The target is a bacterial Ig domain-containing protein from Pseudomonas lalkuanensis.

Target sequence: MRTTGALGGLLTGIVGILVPSARRYDWGISGTTSRPAGNSIRVEVTSSAGVTPLGTATPAANGTWRVTVSNSSIAPSSNPGATARSAFGTVRTSPVVAQ

Starting antibody Fv, numbered sequentially along each chain (H: marks heavy-chain residues and L: light-chain residues; target residues have no prefix): VH: QVQLEQSGAEVKKPGSSVKVSCKASGPTFTSPDVSWVRQAPGQGLEWMGRINTVRGKTNYAQKFQGRVTFTADKSTATSYMELRSLKSEDTAVYYCARRSDGLPFSIMDVWGLGTTVTVSS VL: DIVMTQSPLSLPVIPGEPASISCRSSQSVLRGVAFNFLDWYLQKPGQSPQLLIYLADDRFSGVPDRFSGSGSGTDFTLTISRVEAEDVGVYYCLQNLGNSHWTFGGGTKLEIK

Co-folded model of the target and the binder:
């Protein structure tokens, strides 16, 4: 029987900010893992510049994790998505809900 | 250090209007959103609504629909809250609040000092 | 609108002892699996509100680590592990889900016995 660090989650949307002349975005990506202890979650998103690193998260004891990036120059692609990778090799990709 | 400077206290008669200003001083906020919150004497906080100061889009709490107007002047970094047809129950301290660049979403971490509006005959 | 109910209304404490404040929402403020749109504020006497906790459990910069937030969905708690005299004031929770119709709880007045 194969045991993996399951990744899941809904992706919380992106807010576009047009101030002053630069476009800035807030990103929120969240999910779950069955292996929180000793784990680290790396998150990438599909941006206008391609697949772009967003950040990392340390899961809480209940297995939830989240990444926020405020006031970012990372602009979403037309159909944005996120990919999460655990320290134990599990990968999950989900769509991002734009707001 | 970023600060929100609000206009001075106002004493108004019932049926009149008041316009409170909120000026950002110091570094420019990247987030365009300004919220307005009021507090009647001895009462809790009440969210009145928000404005996107870049787009001019407003969202008003239902209680204030039709009586309140938010505006903004980007050239002076100033936003305004106008409350019309004032009643004695509109006596309150009126705050503006904004998000600093280090926080996500619509979190309000920067608050003005408040503007006291007293409505009495 | 989402109704936010705080308890207790008044909380007398002895300095050095813990305190807990409850906030309950009439609808879930959770989005995704880990974003709870619930903030905590302190209003000290004569001052503007100040942010303590955002997203239910993230401590705002400069807030002492004796303050912590917990809970998810509809039930939330602010905990002060050891109350100090400077903690006196009224505590408010706020749900800020979405772009409109944000609501504060009714407040909890913390005071020293």
């Amino acid at each position: 029987m194969r045991t993996t660090g399951a990744l899941g989650g809904l992706l919380t949307g992106i807010v576009g900010i047009l101030v002053p002349s630069a476009r800035r975005y807030d990103w929120g990506i969240s999910g779950t893992t069955s292996r929180p202890a000793g784990n680290s979650i790396r998150v990438e998103v599909t941006s206008s510049a391609g697949v772009t690193p967003l950040g990392t998260a340390t899961p809480a004891a209940n297995g939830t994790w989240r990444v926020t990036v405020s006031n970012s120059s990372i602009a979403p692609s037309s159909n944005p998505g996120a990919t999460a990778r655990s320290a134990f090799g599990t990968v999950r990709t989900s769509p991002v809900v734009a707001q | 250090q970023v600060q929100l400077e609000q206009s001075g206290a106002e004493v108004k008669k019932p049926g009149s209007s008041v316009k409170v200003s909120c000026k950002a001083s110091g570094p420019t906020f990247t987030s365009p959103d300004v919220s307005w919150v009021r507090q009647a004497p001895g009462q809790g906080l009440e969210w009145m609504g928000r404005i996107n100061t870049v787009r001019g889009k407003t969202n008003y709490a239902q209680k204030f629909q039709g009586r309140v107007t938010f505006t903004a002047d980007k050239s002076t970094a100033t936003s305004y809250m106008e409350l019309r047809s004032l009643k004695s129950e509109d006596t309150a301290v009126y705050y503006c609040a904004r998000r600093s660049d280090g926080l996500p979403f619509s979190i309000m971490d920067v608050w003005g000092l408040g503007t006291t509006v007293t409505v009495s005959s | 609108d989402i109704v936010m109910t705080q308890s207790p209304l008044s909380l007398p404490v002895i300095p050095g002892e813990p305190a807990s404040i409850s906030c309950r929402s009439s609808q879930s403020v959770l989005r995704g699996v880990a974003f709870n749109f619930l903030d905590w504020y302190l209003q000290k006497p004569g001052q503007s509100p100040q942010l303590l906790i955002y997203l239910a459990d993230d401590r705002f910069s400069g807030v002492p680590d004796r303050f912590s937030g917990s809970g998810s969905g509809t039930d939330f708690t602010l905990t002060i592990s050891r109350v100090e005299a400077e903690d006196v004031g009224v505590y408010y929770c706020l749900q800020n889900l979405g772009n409109s119709h944000w609501t504060f709880g009714g407040g909890t007045k913390l005071e020293i016995k």

All structures and binding effects described here are predicted by computation, and none is measured in a laboratory.

## Trial 1: H:Phe29Val and L:Ala34Tyr

H:Phe29, in CDR-H1, has no consistent target contact, while L:Ala34, in CDR-L1, lies against Arg66 and shares a backbone hydrogen bond with it. The pair of substitutions is predicted to destabilize the complex, so the starting design remains the incumbent.

L:Tyr34 keeps the Arg66 contacts, reaches Trp65 and adds hydrogen bonds to Ser30 and Thr64, although neighboring L:Val33 loses Thr32. These mostly richer contacts do not explain the result. H:Val29 stays off the target, but removing an aromatic ring there might weaken the loop's internal support.

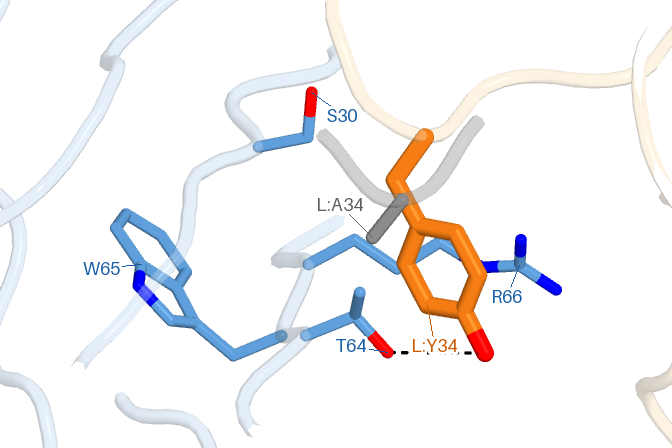
L:Ala34Tyr beside Ser30, Thr64, Trp65 and Arg66, with the old side chain gray, the new one orange and target residues blue. Here and below, any dashes link polar atoms that lie close in one sampled model; only those that persist from model to model count as bonds in the text.

## Trial 2: L:Val33Ala

L:Val33 in CDR-L1 rests on the strand residues Ser30, Gly31 and Thr32, with a backbone hydrogen bond to Ser30. The predicted effect of trimming it is positive, and this variant becomes the incumbent.

L:Ala33 gives up Thr32, keeps the rest and adds a backbone hydrogen bond to Thr12. A methyl group probably lets the loop settle against the strand more easily than branched valine does.

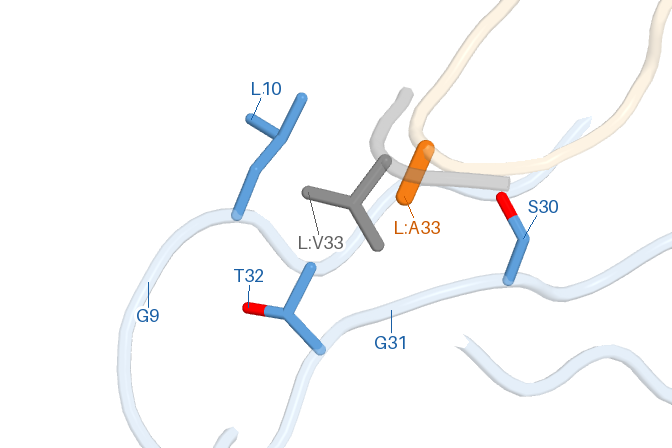
L:Val33Ala with Leu10, Ser30, Gly31 and Thr32.

## Trial 3: H:Val54Tyr and L:Asn99Arg

In the incumbent, neither H:Val54 in CDR-H2 nor L:Asn99 in CDR-L3 holds a lasting contact with the target. Together the substitutions are predicted to stabilize the complex, and both are carried forward.

H:Tyr54 lies across Val19 and Pro20, a nonpolar stretch of loop well suited to an aromatic ring. L:Arg99 only grazes Gln99, and H:Thr30 gains a hydrogen bond to Asn71. The tyrosine is the more obvious contributor, but the pairing leaves its share unknown.

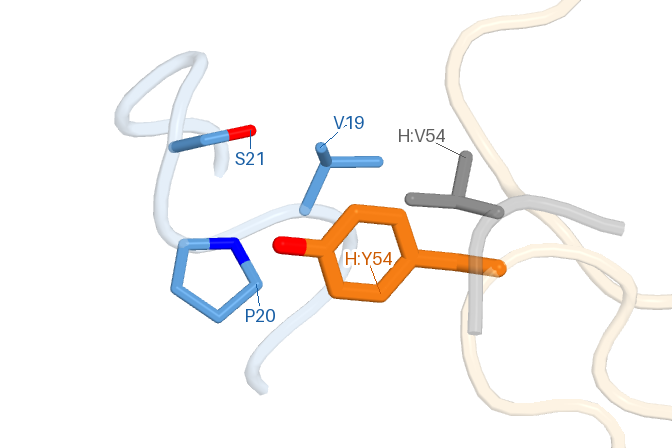
H:Val54Tyr with Val19, Pro20 and Ser21.

## Trial 4: H:Pro32Leu and L:Leu55Ile

H:Pro32 in CDR-H1 touches Leu18, and L:Leu55 in CDR-L2 has a backbone hydrogen bond to Arg66. Here the predicted effect is negative, and the incumbent stands.

H:Leu32 meets Val19 instead, while L:Ile55 touches Arg66 without the hydrogen bond. H:Thr30 loses contact with Arg24 and Asn71, and H:Asp101 with Asn71. Either a looser loop without proline or the missing bond could be responsible.

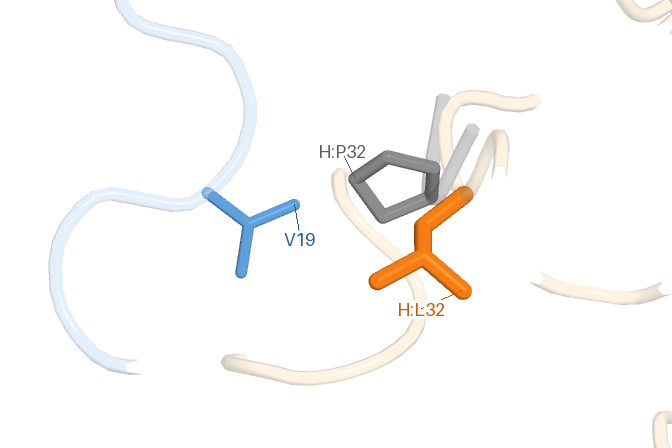
H:Pro32Leu near Val19, with the old binder overlaid on the new pose.

## Trial 5: H:Gly102Thr

H:Gly102 in CDR-H3 forms a backbone hydrogen bond with the loop residue Ser70. The predicted effect of threonine is neutral, so glycine stays.

H:Thr102 makes the same bond, and H:Phe105 picks up Ile14. The position appears to work through its main chain, with room for a small side chain but no clear benefit from one.

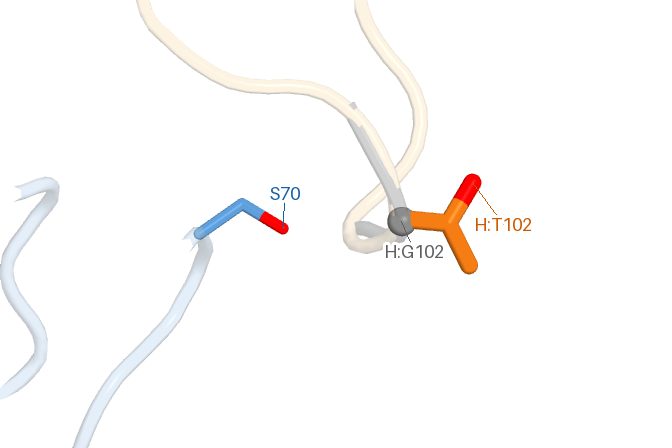
H:Gly102Thr beside Ser70.

## Trial 6: L:Gly32Ser

L:Gly32 in CDR-L1 only brushes Thr12 and Ser30. Serine is predicted to destabilize the complex severely and is not kept.

The variant yields no reliable binding pose, so its contacts cannot be read. Glycine may permit a backbone turn that serine disfavors, or the gap beside the target may be too narrow for a side chain.

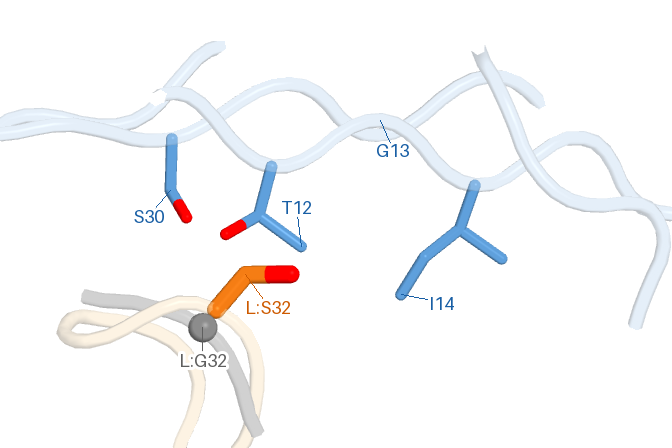
L:Gly32Ser overlaid on the earlier design's pose, with Thr12, Gly13, Ile14 and Ser30.

## Trial 7: H:Pro104Ser

H:Pro104 in CDR-H3 sits against the strand residue Thr68. The substitution has a strongly negative predicted effect, leaving the incumbent in place.

H:Ser104 makes only glancing contact with Asp26, Thr68, Val69 and Ser70, and H:Asp101 loses a backbone hydrogen bond to Ser70. Proline likely provides both a nonpolar surface and a constraint that positions its neighbors, and serine offers neither.

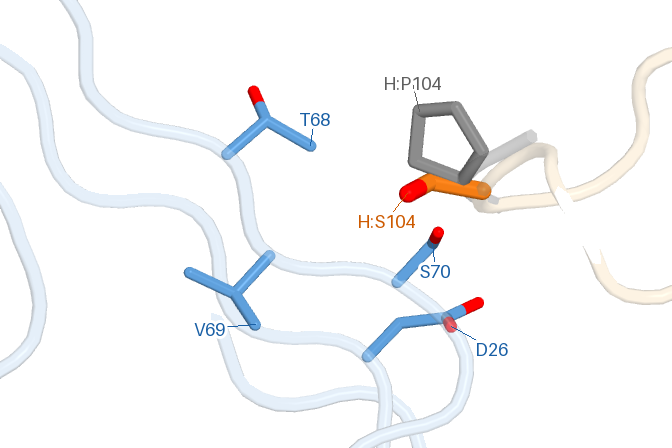
H:Pro104Ser among Asp26, Thr68, Val69 and Ser70.

## Trial 8: L:Ala33Val

L:Ala33 touches Ser30 and Gly31 and has a backbone hydrogen bond to Ser30. Restoring the original valine is predicted to destabilize the complex, and alanine is retained.

L:Val33 keeps those contacts and extends to Leu10 and Thr32. The result agrees with trial 2 in a changed background: valine touches more of the target, yet the smaller residue seems to fit better.

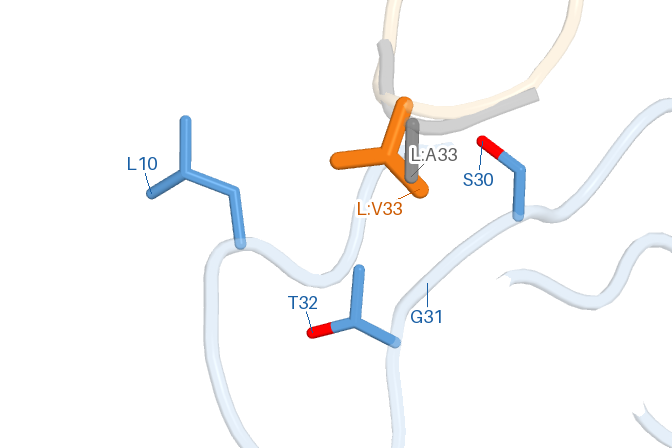
L:Ala33Val with Leu10, Ser30, Gly31 and Thr32.

## Trial 9: H:Leu103Phe and H:Pro104Leu

In CDR-H3, H:Leu103 skims Asp26 and Ser70, while H:Pro104 rests on Thr68. Their joint replacement has a negative predicted effect and is set aside.

H:Phe103 remains just as peripheral. H:Leu104 contacts Asp26 and Thr68 and forms a backbone hydrogen bond to Ser70, but such bonds disappear between H:Asp101 and Ser70 and between L:Leu55 and Arg66. The H:Asp101 loss echoes trial 7, suggesting that nonpolar bulk cannot replace proline's hold on the loop, though the phenylalanine may share the blame.

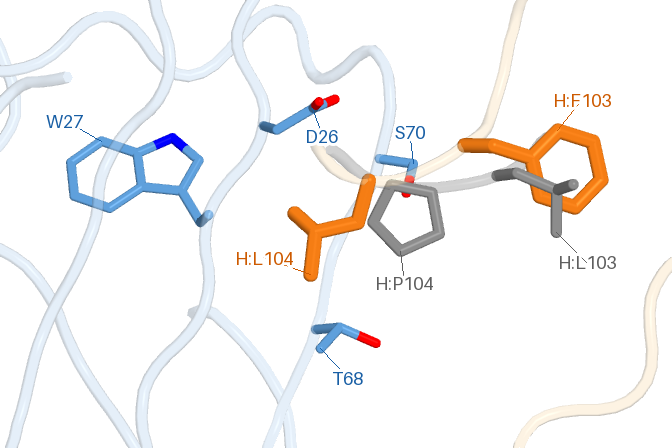
H:Leu103Phe and H:Pro104Leu with Asp26, Trp27, Thr68 and Ser70.

## Trial 10: H:Ser31Asn and L:Leu97Tyr

H:Ser31 in CDR-H1 makes faint contact with Leu18, and L:Leu97 in CDR-L3 has no regular target partner. This combination is predicted to stabilize the complex and becomes the incumbent.

The longer H:Asn31 settles against Leu18, while L:Tyr97 stays off the target. Elsewhere, H:Phe105 gains contact with Ile14 and Asp26, and L:Phe35 with Ile14. The tyrosine may brace these aromatic residues indirectly, but neither substitution can be credited alone.

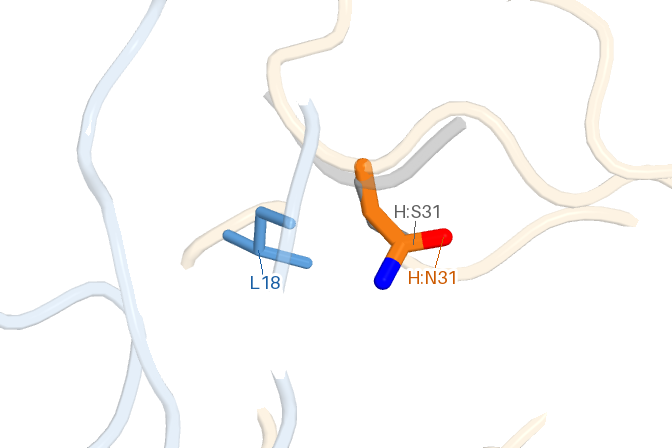
H:Ser31Asn beside Leu18.

## Trial 11: H:Arg99Val

H:Arg99 in CDR-H3 forms a salt bridge with the strand residue Asp26. The predicted effect of valine is large and negative, so arginine stays.

No dependable pose emerges. Short, uncharged valine cannot pair with the aspartate, and the salt bridge is probably an anchor for the interface.

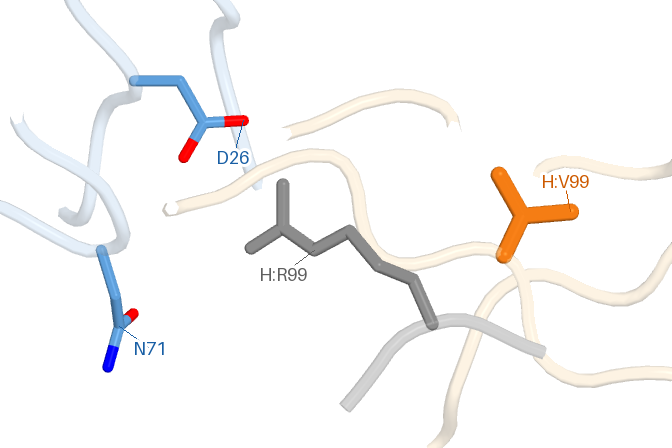
H:Arg99Val overlaid on the earlier design's pose, with Asp26 and Asn71.

## Trial 12: H:Pro104Thr and L:Phe35Ile

H:Pro104 now contacts Thr68 and Ser70. L:Phe35 in CDR-L1 spreads over the strand residues Ile14, Gly28, Ile29, Ser30 and Arg66. Replacing both is predicted to destabilize the complex greatly, and the incumbent holds.

H:Thr104 loses Thr68, and L:Ile35 loses Ile29. L:Ala34 gains a backbone hydrogen bond to Ser30, but H:Asn31 leaves Leu18 and H:Asp101 leaves Asn71. A flat ring plausibly covers the surface around Gly28 better than isoleucine, although losing the proline could by itself explain the decline.

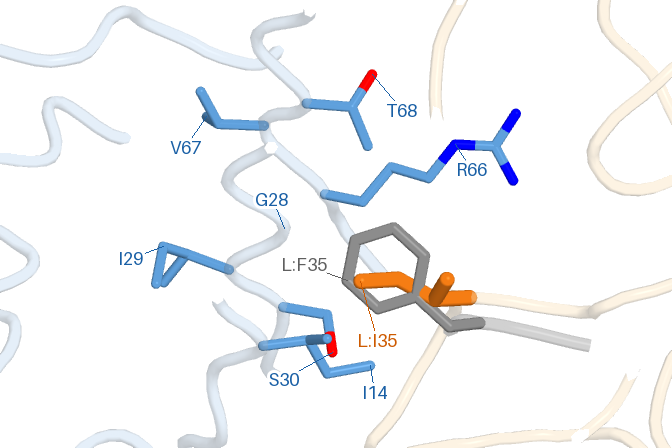
L:Phe35Ile with Ile14, Gly28, Ile29, Ser30, Arg66 and Thr68.

## Trial 13: H:Tyr54Ile and L:Ala34Thr

H:Tyr54 covers Val19 and Pro20, while L:Ala34 lies against Arg66 with a backbone hydrogen bond to it. The predicted effect is sharply negative, and neither substitution is kept.

H:Ile54 reaches only Val19. L:Thr34 keeps the hydrogen bond but leans on Thr64 instead. H:Asp101 loses Asn71, and H:Phe105 loses Asp26 and Thr68. Extra bulk in CDR-L1 may shift the binder enough to loosen CDR-H3, though the cause is not isolated.

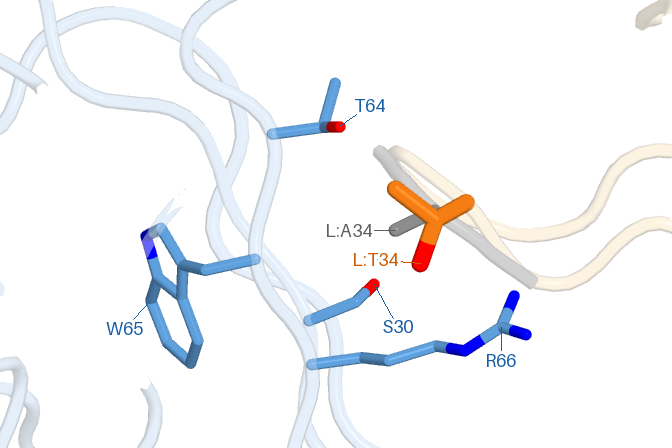
L:Ala34Thr with Ser30, Thr64, Trp65 and Arg66.

## Trial 14: H:Tyr54Glu

This substitution again removes the CDR-H2 ring lying on Val19 and Pro20. Predicted stability is essentially unchanged, and the incumbent keeps its tyrosine.

H:Glu54 hydrogen-bonds to Ser21 instead, H:Arg99 gains Leu18, and H:Phe105 loses Ile14. A polar contact apparently compensates for the lost nonpolar one. The ring is therefore dispensable here, which cautions against attributing trials 3 and 13 to it.

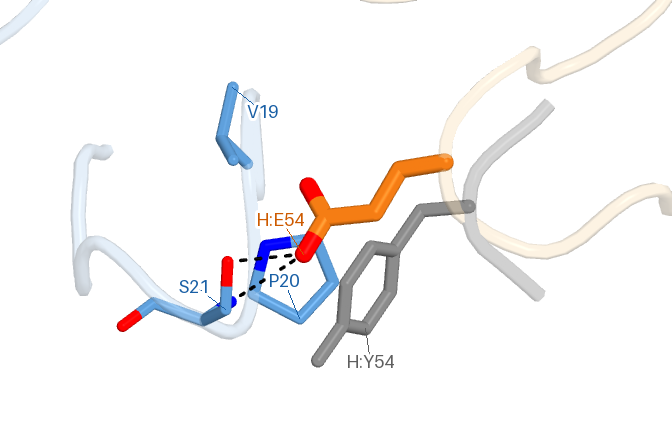
H:Tyr54Glu with Val19, Pro20 and Ser21.

## Trial 15: H:Arg55Thr and L:Gly32Ser

H:Arg55 in CDR-H2 rests against Pro20, and L:Gly32 lightly touches Thr12 and Ser30. The two substitutions are predicted to destabilize the complex heavily and are discarded.

No trustworthy pose is found. L:Gly32Ser alone does the same in trial 6, so it is probably sufficient here, and the importance of H:Arg55 remains open.

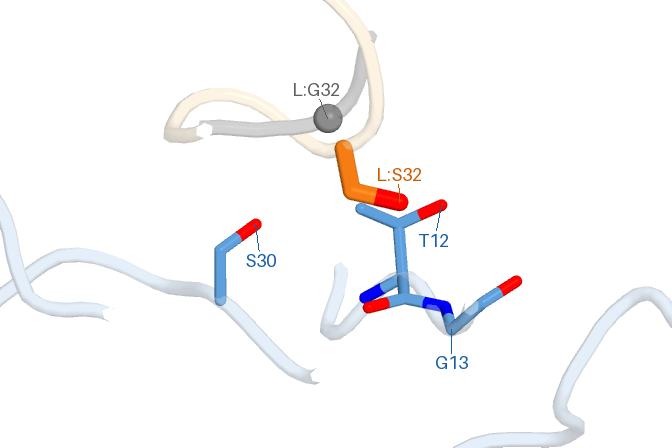
L:Gly32Ser overlaid on the earlier design's pose, with Thr12, Gly13 and Ser30.

## The best design and what the target favors

The best design is the incumbent from trial 10, carrying H:Ser31Asn, H:Val54Tyr, L:Val33Ala, L:Leu97Tyr and L:Asn99Arg. It is predicted to form a much more stable complex than the starting design, with a confidently modelled interface.

Final sequence: VH: QVQLEQSGAEVKKPGSSVKVSCKASGPTFTNPDVSWVRQAPGQGLEWMGRINTYRGKTNYAQKFQGRVTFTADKSTATSYMELRSLKSEDTAVYYCARRSDGLPFSIMDVWGLGTTVTVSS VL: DIVMTQSPLSLPVIPGEPASISCRSSQSVLRGAAFNFLDWYLQKPGQSPQLLIYLADDRFSGVPDRFSGSGSGTDFTLTISRVEAEDVGVYYCLQNYGRSHWTFGGGTKLEIK

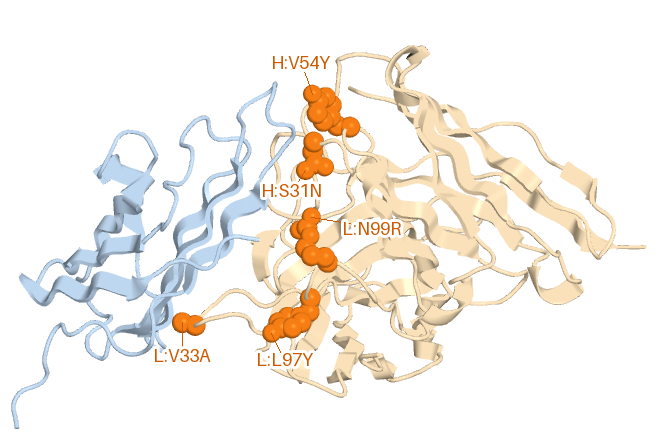
The whole final complex, with the target pale blue, the binder pale orange and side chains that differ from the start as orange spheres.

In CDR-H3, the predictions favor a long, positive side chain at H:Arg99 to pair with Asp26, and a rigid H:Pro104 against Thr68 and Ser70. H:Phe105 spans Ile14, Asp26 and Thr68, though no trial varies it. H:Gly102 bonds to Ser70 through the backbone and tolerates threonine.

In CDR-L1, they favor small residues followed by a ring: L:Gly32, L:Ala33, L:Ala34 and L:Phe35. The evidence is direct for the first two and comes only from paired substitutions for the others. Nearby, Arg66 receives a backbone hydrogen bond from L:Leu55 and salt bridges from L:Asp57 and L:Asp58, acidic residues that are untested but sensible to preserve.

The target loop from Leu18 to Ser21 appears more accommodating. H:Asn31 and H:Pro32 lie against it, and either H:Tyr54 on Val19 and Pro20 or H:Glu54 bonded to Ser21 serves about equally well.

The predictions argue against adding bulk to the small CDR-L1 residues, replacing H:Pro104 or breaking the Asp26 salt bridge. Extra contacts at one position are a poor guide, since several variants gain them while the complex as a whole is predicted to weaken.